A helical minibinder against a Fusobacterium Rrf2 family regulator

A surface that mixes hydrocarbon with charge poses a problem of balance: a partner must shield the nonpolar groups from water without stranding the polar ones. This site on an Rrf2 family transcriptional regulator from Fusobacterium was such a surface, with helices bearing leucine, isoleucine and methionine among lysines, and loops offering aromatic rings and hydroxyls. All structures and binding effects described here were computed, and none should be taken as an experimental measurement.

The target sequence was: MKLIQETTSAIKIISYLKTLAPGEIANAREISEKENLSLKFTLKILRKLCNHEIAQSYRGIKGGFCLIKEKISIYELGKIFQQDLKLTNNFESSTYSENIKEKLKEAEKLMQTLLDTITI

The starting binder, 89 residues long, was: SAEEAAQAAEEAAQEAFFDELLADIDAALAEREAREAAGEDVGEQRRAIRELRQLKRDVRKIRRKVRTLNMFRRLILPNKLRRRRARNQ

Folding the sequences together gives this model.
């Protein structure tokens, strides 16, 4: 399984936000410095997290971000940032029997299920 | 524990599933190889054999990824239980 940088960075940002006390927020500069990411890239990730109702933003000089979801799976994050978490090639060849095709679909479903059980 | 036993049973069932899938691919390969040796549609059999061999490699990669994900599950679950207990103290 290979996760792209956007997904792995989202995991880092979420992990940092989970260390905050209830009611605390962190601004994007603080998050970017803590996780050693550029501010622009950190904001890109945070905006996506907010758009998918994983995080919430607050305006103003003392504004920032916090998590609003208690648990997020690796599968959920992959769908947001990688669009497609198919870790398998296209298995629709006329060479393969229907039995093989069905089992390949089962293998893909198994992979997706396992990814969904790993949460942050 | 009961949770560890259930996970082991799941992993054993997954291994059996991949064994069956790989056996099905091997049977398809053997059939195509026999047809090639008999001279039946040799070009088509060679193409199919290449596709099935690639499929076998891809399935082996998926099996390895499943094993890796199962390893992460085992590591994460015990850590979640320890953190839950520490917070309650």
């Amino acid at each position: 399984m290979k996760l792209i940088q956007e997904t792995t960075s989202a995991i880092k940002i979420i992990s940092y936000l989970k260390t905050l006390a209830p009611g605390e927020i962190a601004n994007a500069r603080e998050i970017s410095e803590k996780e050693n990411l550029s501010l622009k890239f950190t904001l890109k990730i945070l905006r996506k997290l907010c758009n998918h109702e994983i995080a919430q933003s607050y305006r103003g000089i003392k504004g920032g971000f916090c998590l609003i979801k208690e648990k997020i799976s690796i599968y959920e994050l992959g769908k947001i940032f990688q669009q497609d978490l198919k870790l398998t090639n296209n298995f629709e060849s006329s060479t393969y029997s229907e039995n093989i095709k069905e089992k390949l679909k089962e293998a893909e479903k198994l992979m997706q299920t396992l990814l969904d059980t790993i949460t942050i | 524990s009961a949770e560890e036993a259930a996970q082991a049973a799941e992993e054993a069932a997954q291994e059996a599933f991949f064994d069956e899938l790989l056996a099905d691919i091997d049977a398809a390969l053997a059939e195509r190889e026999a047809r090639e040796a008999a001279g039946e549609d040799v070009g088509e059999q060679r193409r199919a054999i290449r596709e099935l061999r690639q499929l076998k490699r891809d399935v082996r990669k998926i099996r390895r990824k499943v094993r890796t994900l199962n390893m992460f599950r085992r590591l994460i679950l015990p850590n979640k239980l320890r953190r839950r207990r520490a917070r309650n103290q």

In the starting model, the binder's first helix laid F17, F18 and L21 along the target helix running from K103 to L110. Its second helix met the target loop around T95 and Y96, then continued past M111 and L114. Each mutant was made from the best design so far and compared with it.

The first mutant, L29I/P78R, changed a residue in each binder helix, neither of which had a steady contact with the target. It was predicted to bind far better, and both replacements were carried forward. I29 and R78 made no steady contacts either, although binder K65 left target M1 to pack against D84 and L85, forming a salt bridge with D84. Proline lacks the backbone NH needed for helical hydrogen bonding, so its removal may have let the second helix lie better along the target. Because the replacements came together, neither could be given the credit.

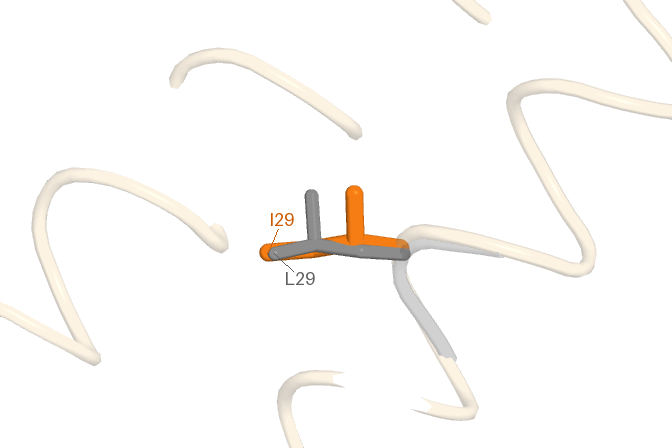
L29I, with the old binder laid onto the new pose and no target residue near enough to draw; close-ups show old side chains in gray, new ones in orange and target residues in blue. In every panel, a dashed line is a polar contact in that particular model; the text follows the consensus of the predictions, so the two can differ.

R47E/E51P replaced two polar residues of the second helix. R47 had hydrogen-bonded to target T95, and E51 to both S93 and T95. The pair came out far behind in the prediction and was dropped. E47 had no steady partner, P51 only grazed T95 and Y96, and the salt bridge from binder K65 was lost. The missing hydrogen bonds and a proline within the helix were both plausible causes, which this mutant could not separate.

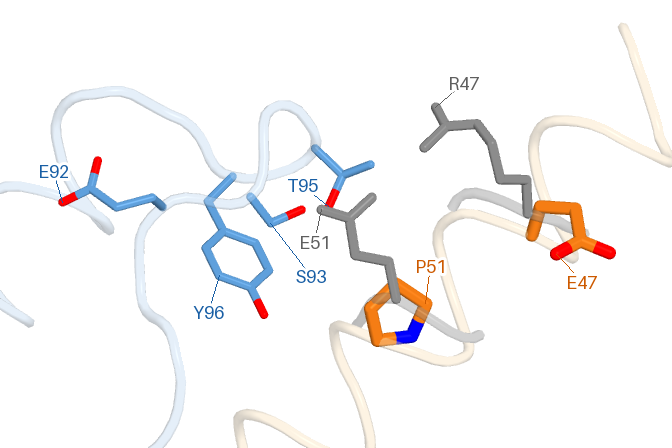
E51P and R47E, with target E92, S93, T95 and Y96.

L75V shortened a binder leucine that packed against T8, I11 and K12 near the target's N-terminus. The replacement was predicted to destabilize the complex greatly, and leucine stayed. V75 held no steady contact, while binder I62 lost target F91 and K65 lost D84. Valine has less reach and suits a helix less well, so it probably failed to secure this end of the binder, with effects further along the interface.

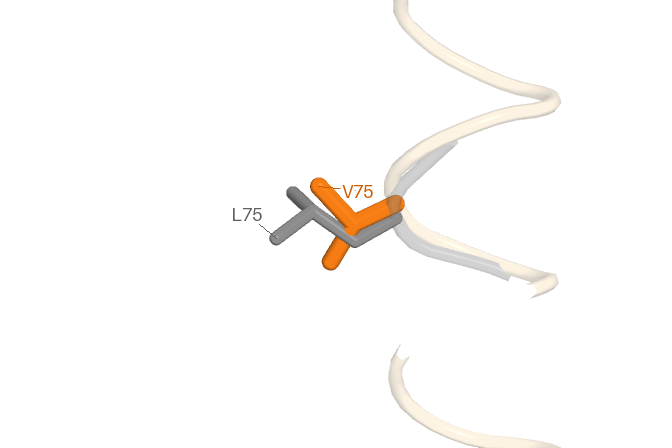
L75V, with the old binder laid onto the new pose and no target residue near enough to draw.

A86L enlarged an alanine near the binder's C-terminus that had no steady contact with the target. This mutant was predicted to bind more tightly and became the best design so far. L86 had no steady partner either, so the contacts did not explain the gain.

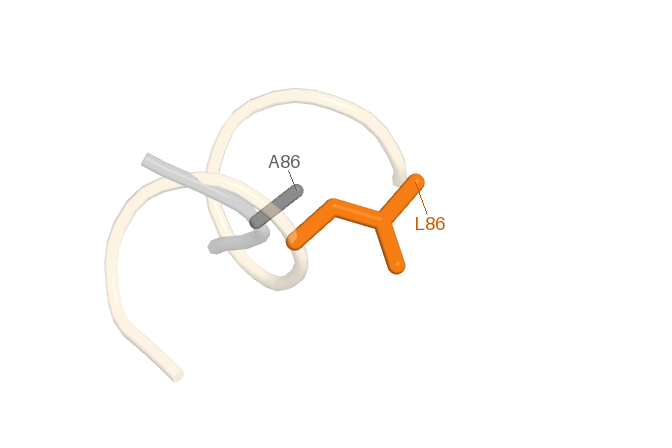
A86L, with no target residue near enough to draw.

N79L replaced a second-helix asparagine that rested against target S15 and hydrogen-bonded to it. The change was predicted to improve binding and was kept. L79 gave up the hydrogen bond but packed against I11 and K12 as well as S15. One turn from binder L75, it probably extended the same nonpolar patch, covering the isoleucine and the hydrocarbon stem of the lysine. That burial appeared to be worth more than a hydrogen bond that water could also supply.

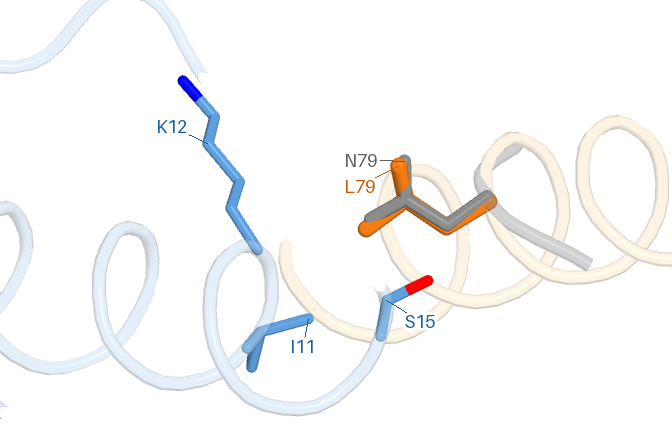
N79L, with target I11, K12 and S15.

R32N changed a first-helix arginine that only brushed target T95. Predicted binding was about the same, and the replacement was not kept. N32 made no steady contact, and binder L21 picked up target L104. The arginine's glancing touch had apparently contributed little.

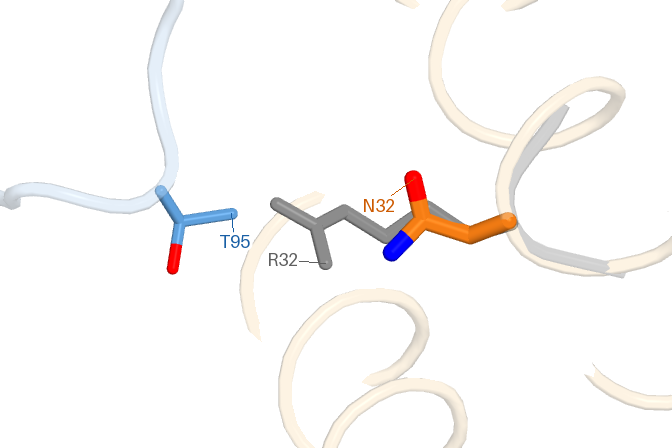
R32N, with target T95.

D24G removed a first-helix side chain that hydrogen-bonded to target N99, packed on I100 and formed a salt bridge with K103. The mutant came out level in the prediction, so D24 remained. G24 only skimmed I100, while binder L21 again reached L104. Polar contacts can repay little more than the cost of shedding water, which may explain why these were dispensable.

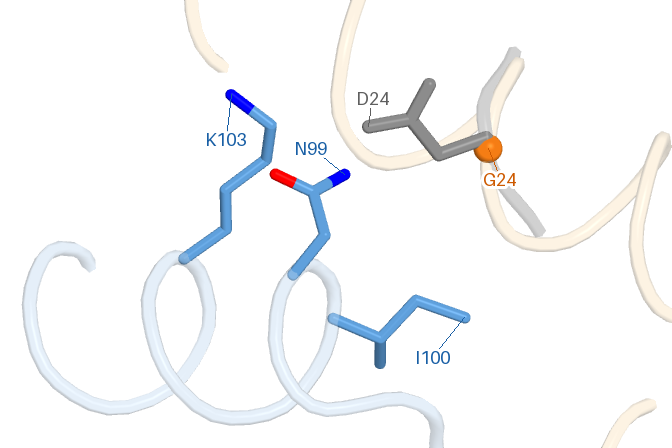
D24G, with target N99, I100 and K103.

R82L replaced a second-helix arginine that formed a salt bridge with target E35. It was predicted to bind neither better nor worse and was set aside. L82 found no steady partner, suggesting that the ion pair had added little and that leucine gained nothing in its place.

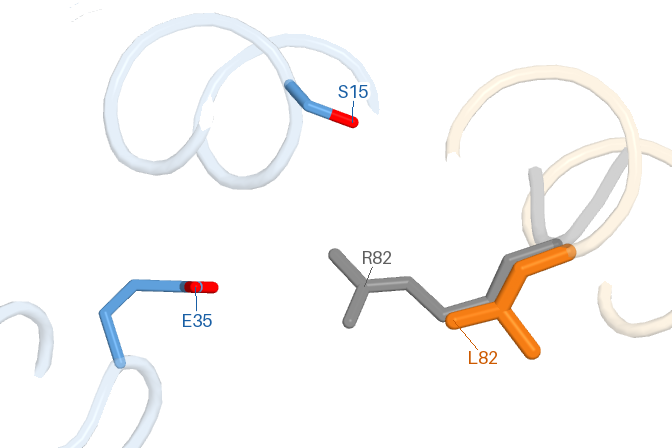
R82L, with target S15 and E35.

R32D reversed the charge of the arginine that grazed target T95. The predicted stability of the complex hardly changed, and arginine was retained. D32 had no steady contact; binder E51 lost its packing on Y96, and L52 its packing on T95. With the neutral asparagine faring similarly, charge seemed unimportant here.

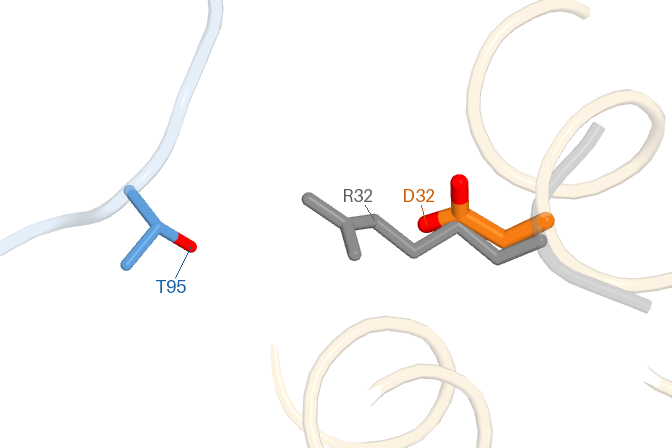
R32D, with target T95.

F18W/D24E enlarged two first-helix residues. F18 had packed on target A107 and L110, and D24 had engaged N99, I100 and K103. Together they left predicted binding essentially unchanged, and neither was adopted. W18 covered the same residues as phenylalanine, while E24 kept N99 and I100 but lost the salt bridge. The larger ring apparently fitted without finding a new partner, although opposing effects of the two replacements could not be excluded.

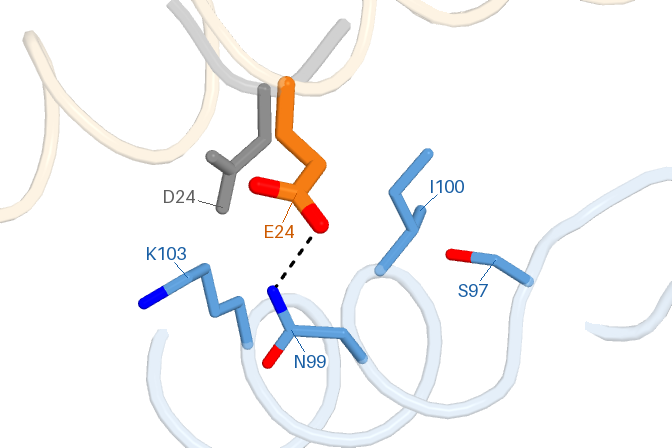
F18W and D24E, with target S97, N99, I100 and K103.

I25L rearranged the branching of a first-helix residue that lay just within reach of target I100. The prediction placed it alongside the best design so far, which stood. L25 packed on I100, but binder D24 ceased to do so, so one contact may simply have substituted for another.

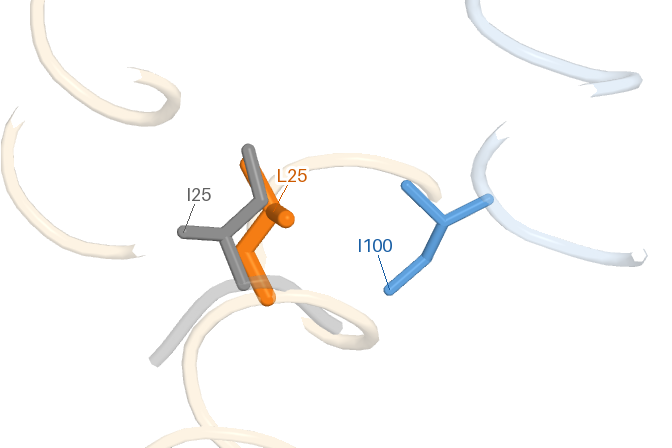
I25L, with target I100.

K65R altered a lysine in the middle of the second helix that packed on target D84, L85 and M111, paired with the charge of D84 and hydrogen-bonded to the K86 backbone. No clear change in binding was predicted, and lysine stayed. R65 retained the salt bridge and the packing on D84 and M111, but lost L85 and K86. A positive charge on a long hydrocarbon stem seemed to serve in either form.

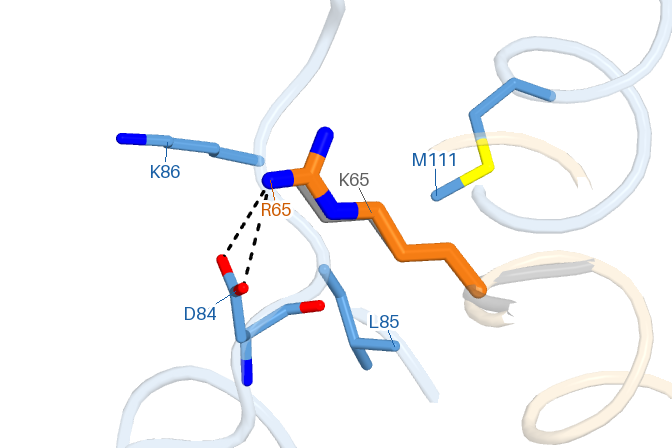
K65R, with target D84, L85, K86 and M111.

I62S put a small polar residue in place of a second-helix isoleucine that packed on target F91. It was predicted to bind about equally well and was not carried forward. S62 made only faint contact with L87, N89 and M111, and binder V66 lost M111. The contacts did not explain why giving up this nonpolar packing cost so little.

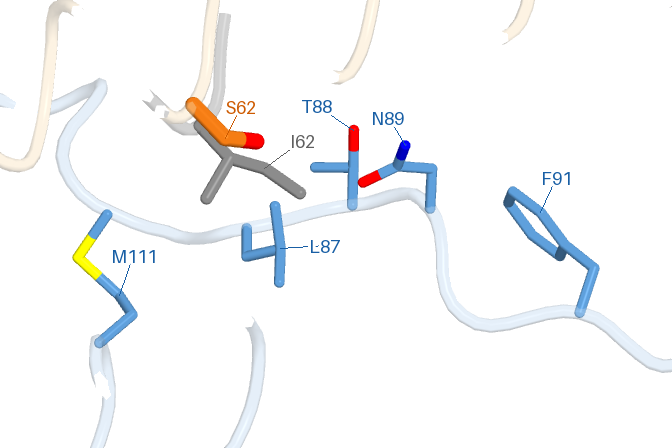
I62S, with target L87, T88, N89, F91 and M111.

L52I changed a second-helix leucine lying against target T95 and Y96. The mutant came out neither ahead nor behind in the prediction, and L52 remained. I52 packed on the same residues, which probably accounted for the tolerance. Elsewhere, binder E51 gained packing on T95, while E20 lost its salt bridge with K103 and V66 lost M111.

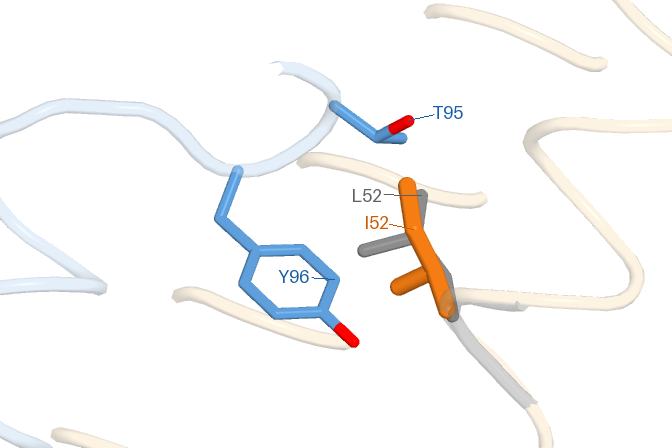
L52I, with target T95 and Y96.

R32A trimmed the arginine beside target T95 to a methyl group. This had no appreciable effect on predicted binding and was not kept. A32 made no steady contact, and binder L21 gained target L104. Asparagine, aspartate and alanine had all been tolerated, as expected for a position on the fringe of an interface.

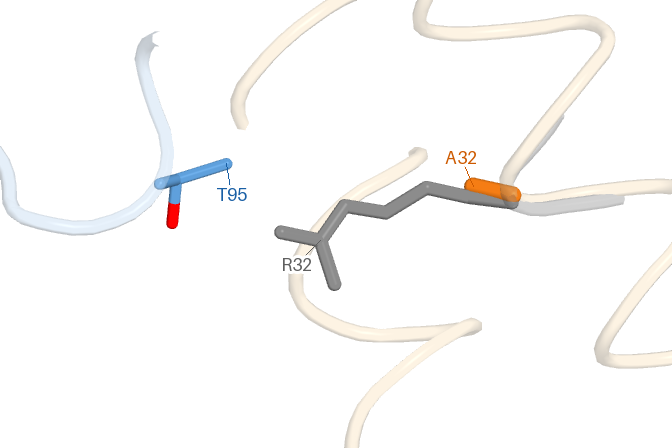
R32A, with target T95.

L52V shortened the leucine that covered target T95 and Y96. Binding was predicted to be much the same, so the best design so far was unchanged. V52 kept Y96 but lost T95, which gained packing from binder E51 and a backbone hydrogen bond from R32. Leucine, isoleucine and valine all reached the tyrosine, suggesting that nonpolar contact with it could be made in several shapes.

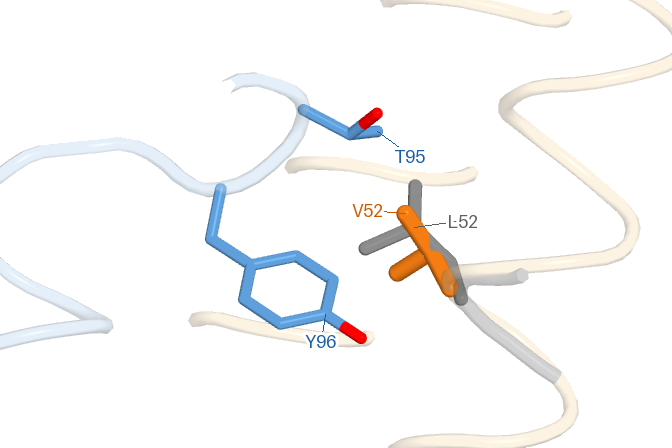
L52V, with target T95 and Y96.

L86F put an aromatic ring in place of the leucine introduced earlier, which by now lightly touched target T19. The two designs were comparable in the prediction, and leucine was retained. F86 had no steady contact. Both large residues thus fared better than alanine would suggest from their lack of firm partners, and the reason remained unclear.

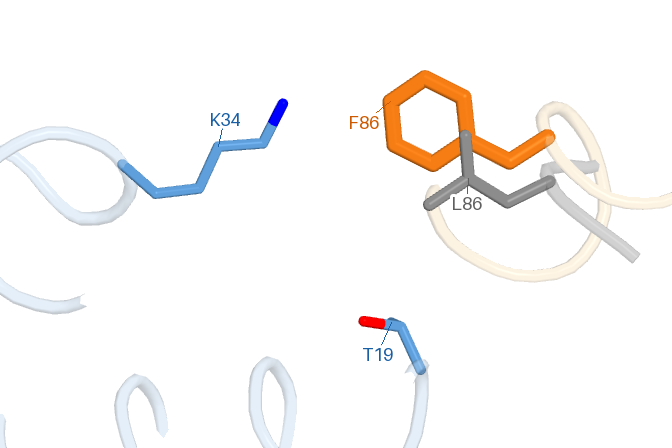
L86F, with target T19 and K34.

V66I added a carbon to a second-helix valine packed against target L110, M111 and L114. It was predicted neither to stabilize nor to destabilize the complex, and valine stayed. I66 met the same residues, while binder F18 lost L110. There seemed to be room for the extra bulk, but no net reward for it.

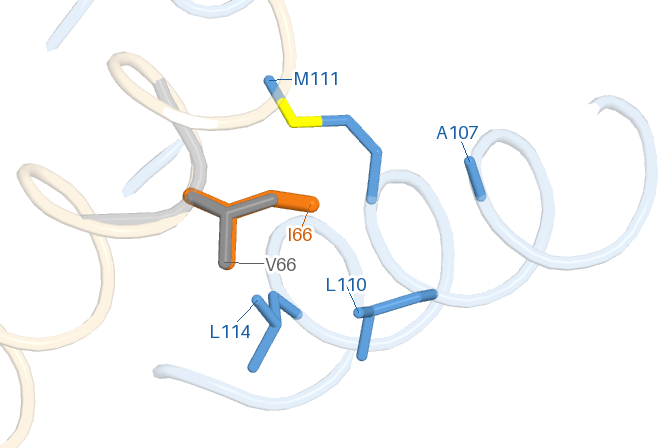
V66I, with target A107, L110, M111 and L114.

L69T replaced a second-helix leucine nestled among target I74, L85, M111, L114, L115 and I118. Predicted binding stayed about where it was, and the replacement was not adopted. T69 retained only M111 and L114. Binder T68 gained L85 and F72 gained I4, which may have compensated, although V66 lost M111 and I76 lost T119.

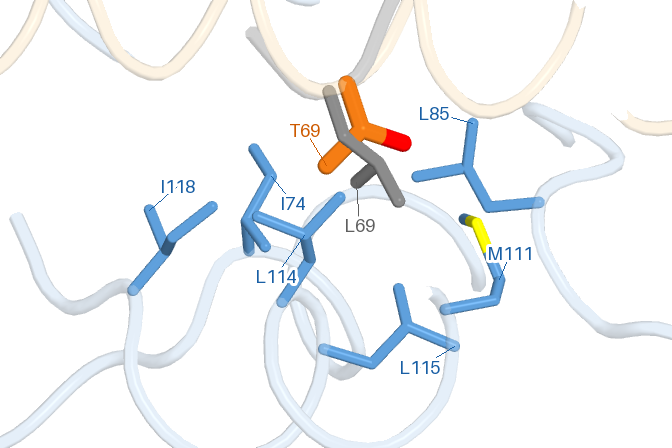
L69T, with target I74, L85, M111, L114, L115 and I118.

The best design overall carried L29I/P78R/N79L/A86L. It was predicted to bind far better than the starting binder, and its interface was modelled with confidence.

Its sequence was: SAEEAAQAAEEAAQEAFFDELLADIDAAIAEREAREAAGEDVGEQRRAIRELRQLKRDVRKIRRKVRTLNMFRRLILRLKLRRRRLRNQ

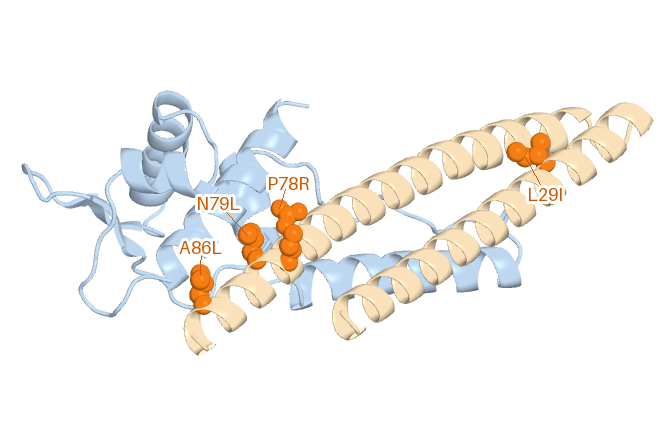
The whole final complex, with the target in pale blue, the binder in pale orange and side chains that differ from the start as orange spheres.

Taken together, the predictions favored a long second helix with nonpolar side chains facing the target's N-terminal helix. The clearest preferences were for leucine at binder position 75, against target T8, I11 and K12, and at 79, against I11, K12 and S15. Binder F72 and I76 joined them around I11 but were never varied. Leucine or phenylalanine was favored at 86, for reasons the contacts did not reveal.

The rest of the modelled interface rested on binder F17, F18 and L21 along target K103 to L110, on L52 and L55 at Y96, and on V66 and L69 at M111 and L114. The predictions accepted several aliphatic shapes at 52 and 66, either lysine or arginine at 65 opposite target D84, and even smaller polar residues at 62 or 69. They showed little need for the side chains at 24, 32 and 82.

What the predictions disfavored was shortening L75 to valine, or replacing R47 and E51 with glutamate and proline beside target S93 and T95. On their evidence, the safer design keeps those hydrogen-bonding residues and avoids proline within the second helix, although the effect of proline was never tested alone.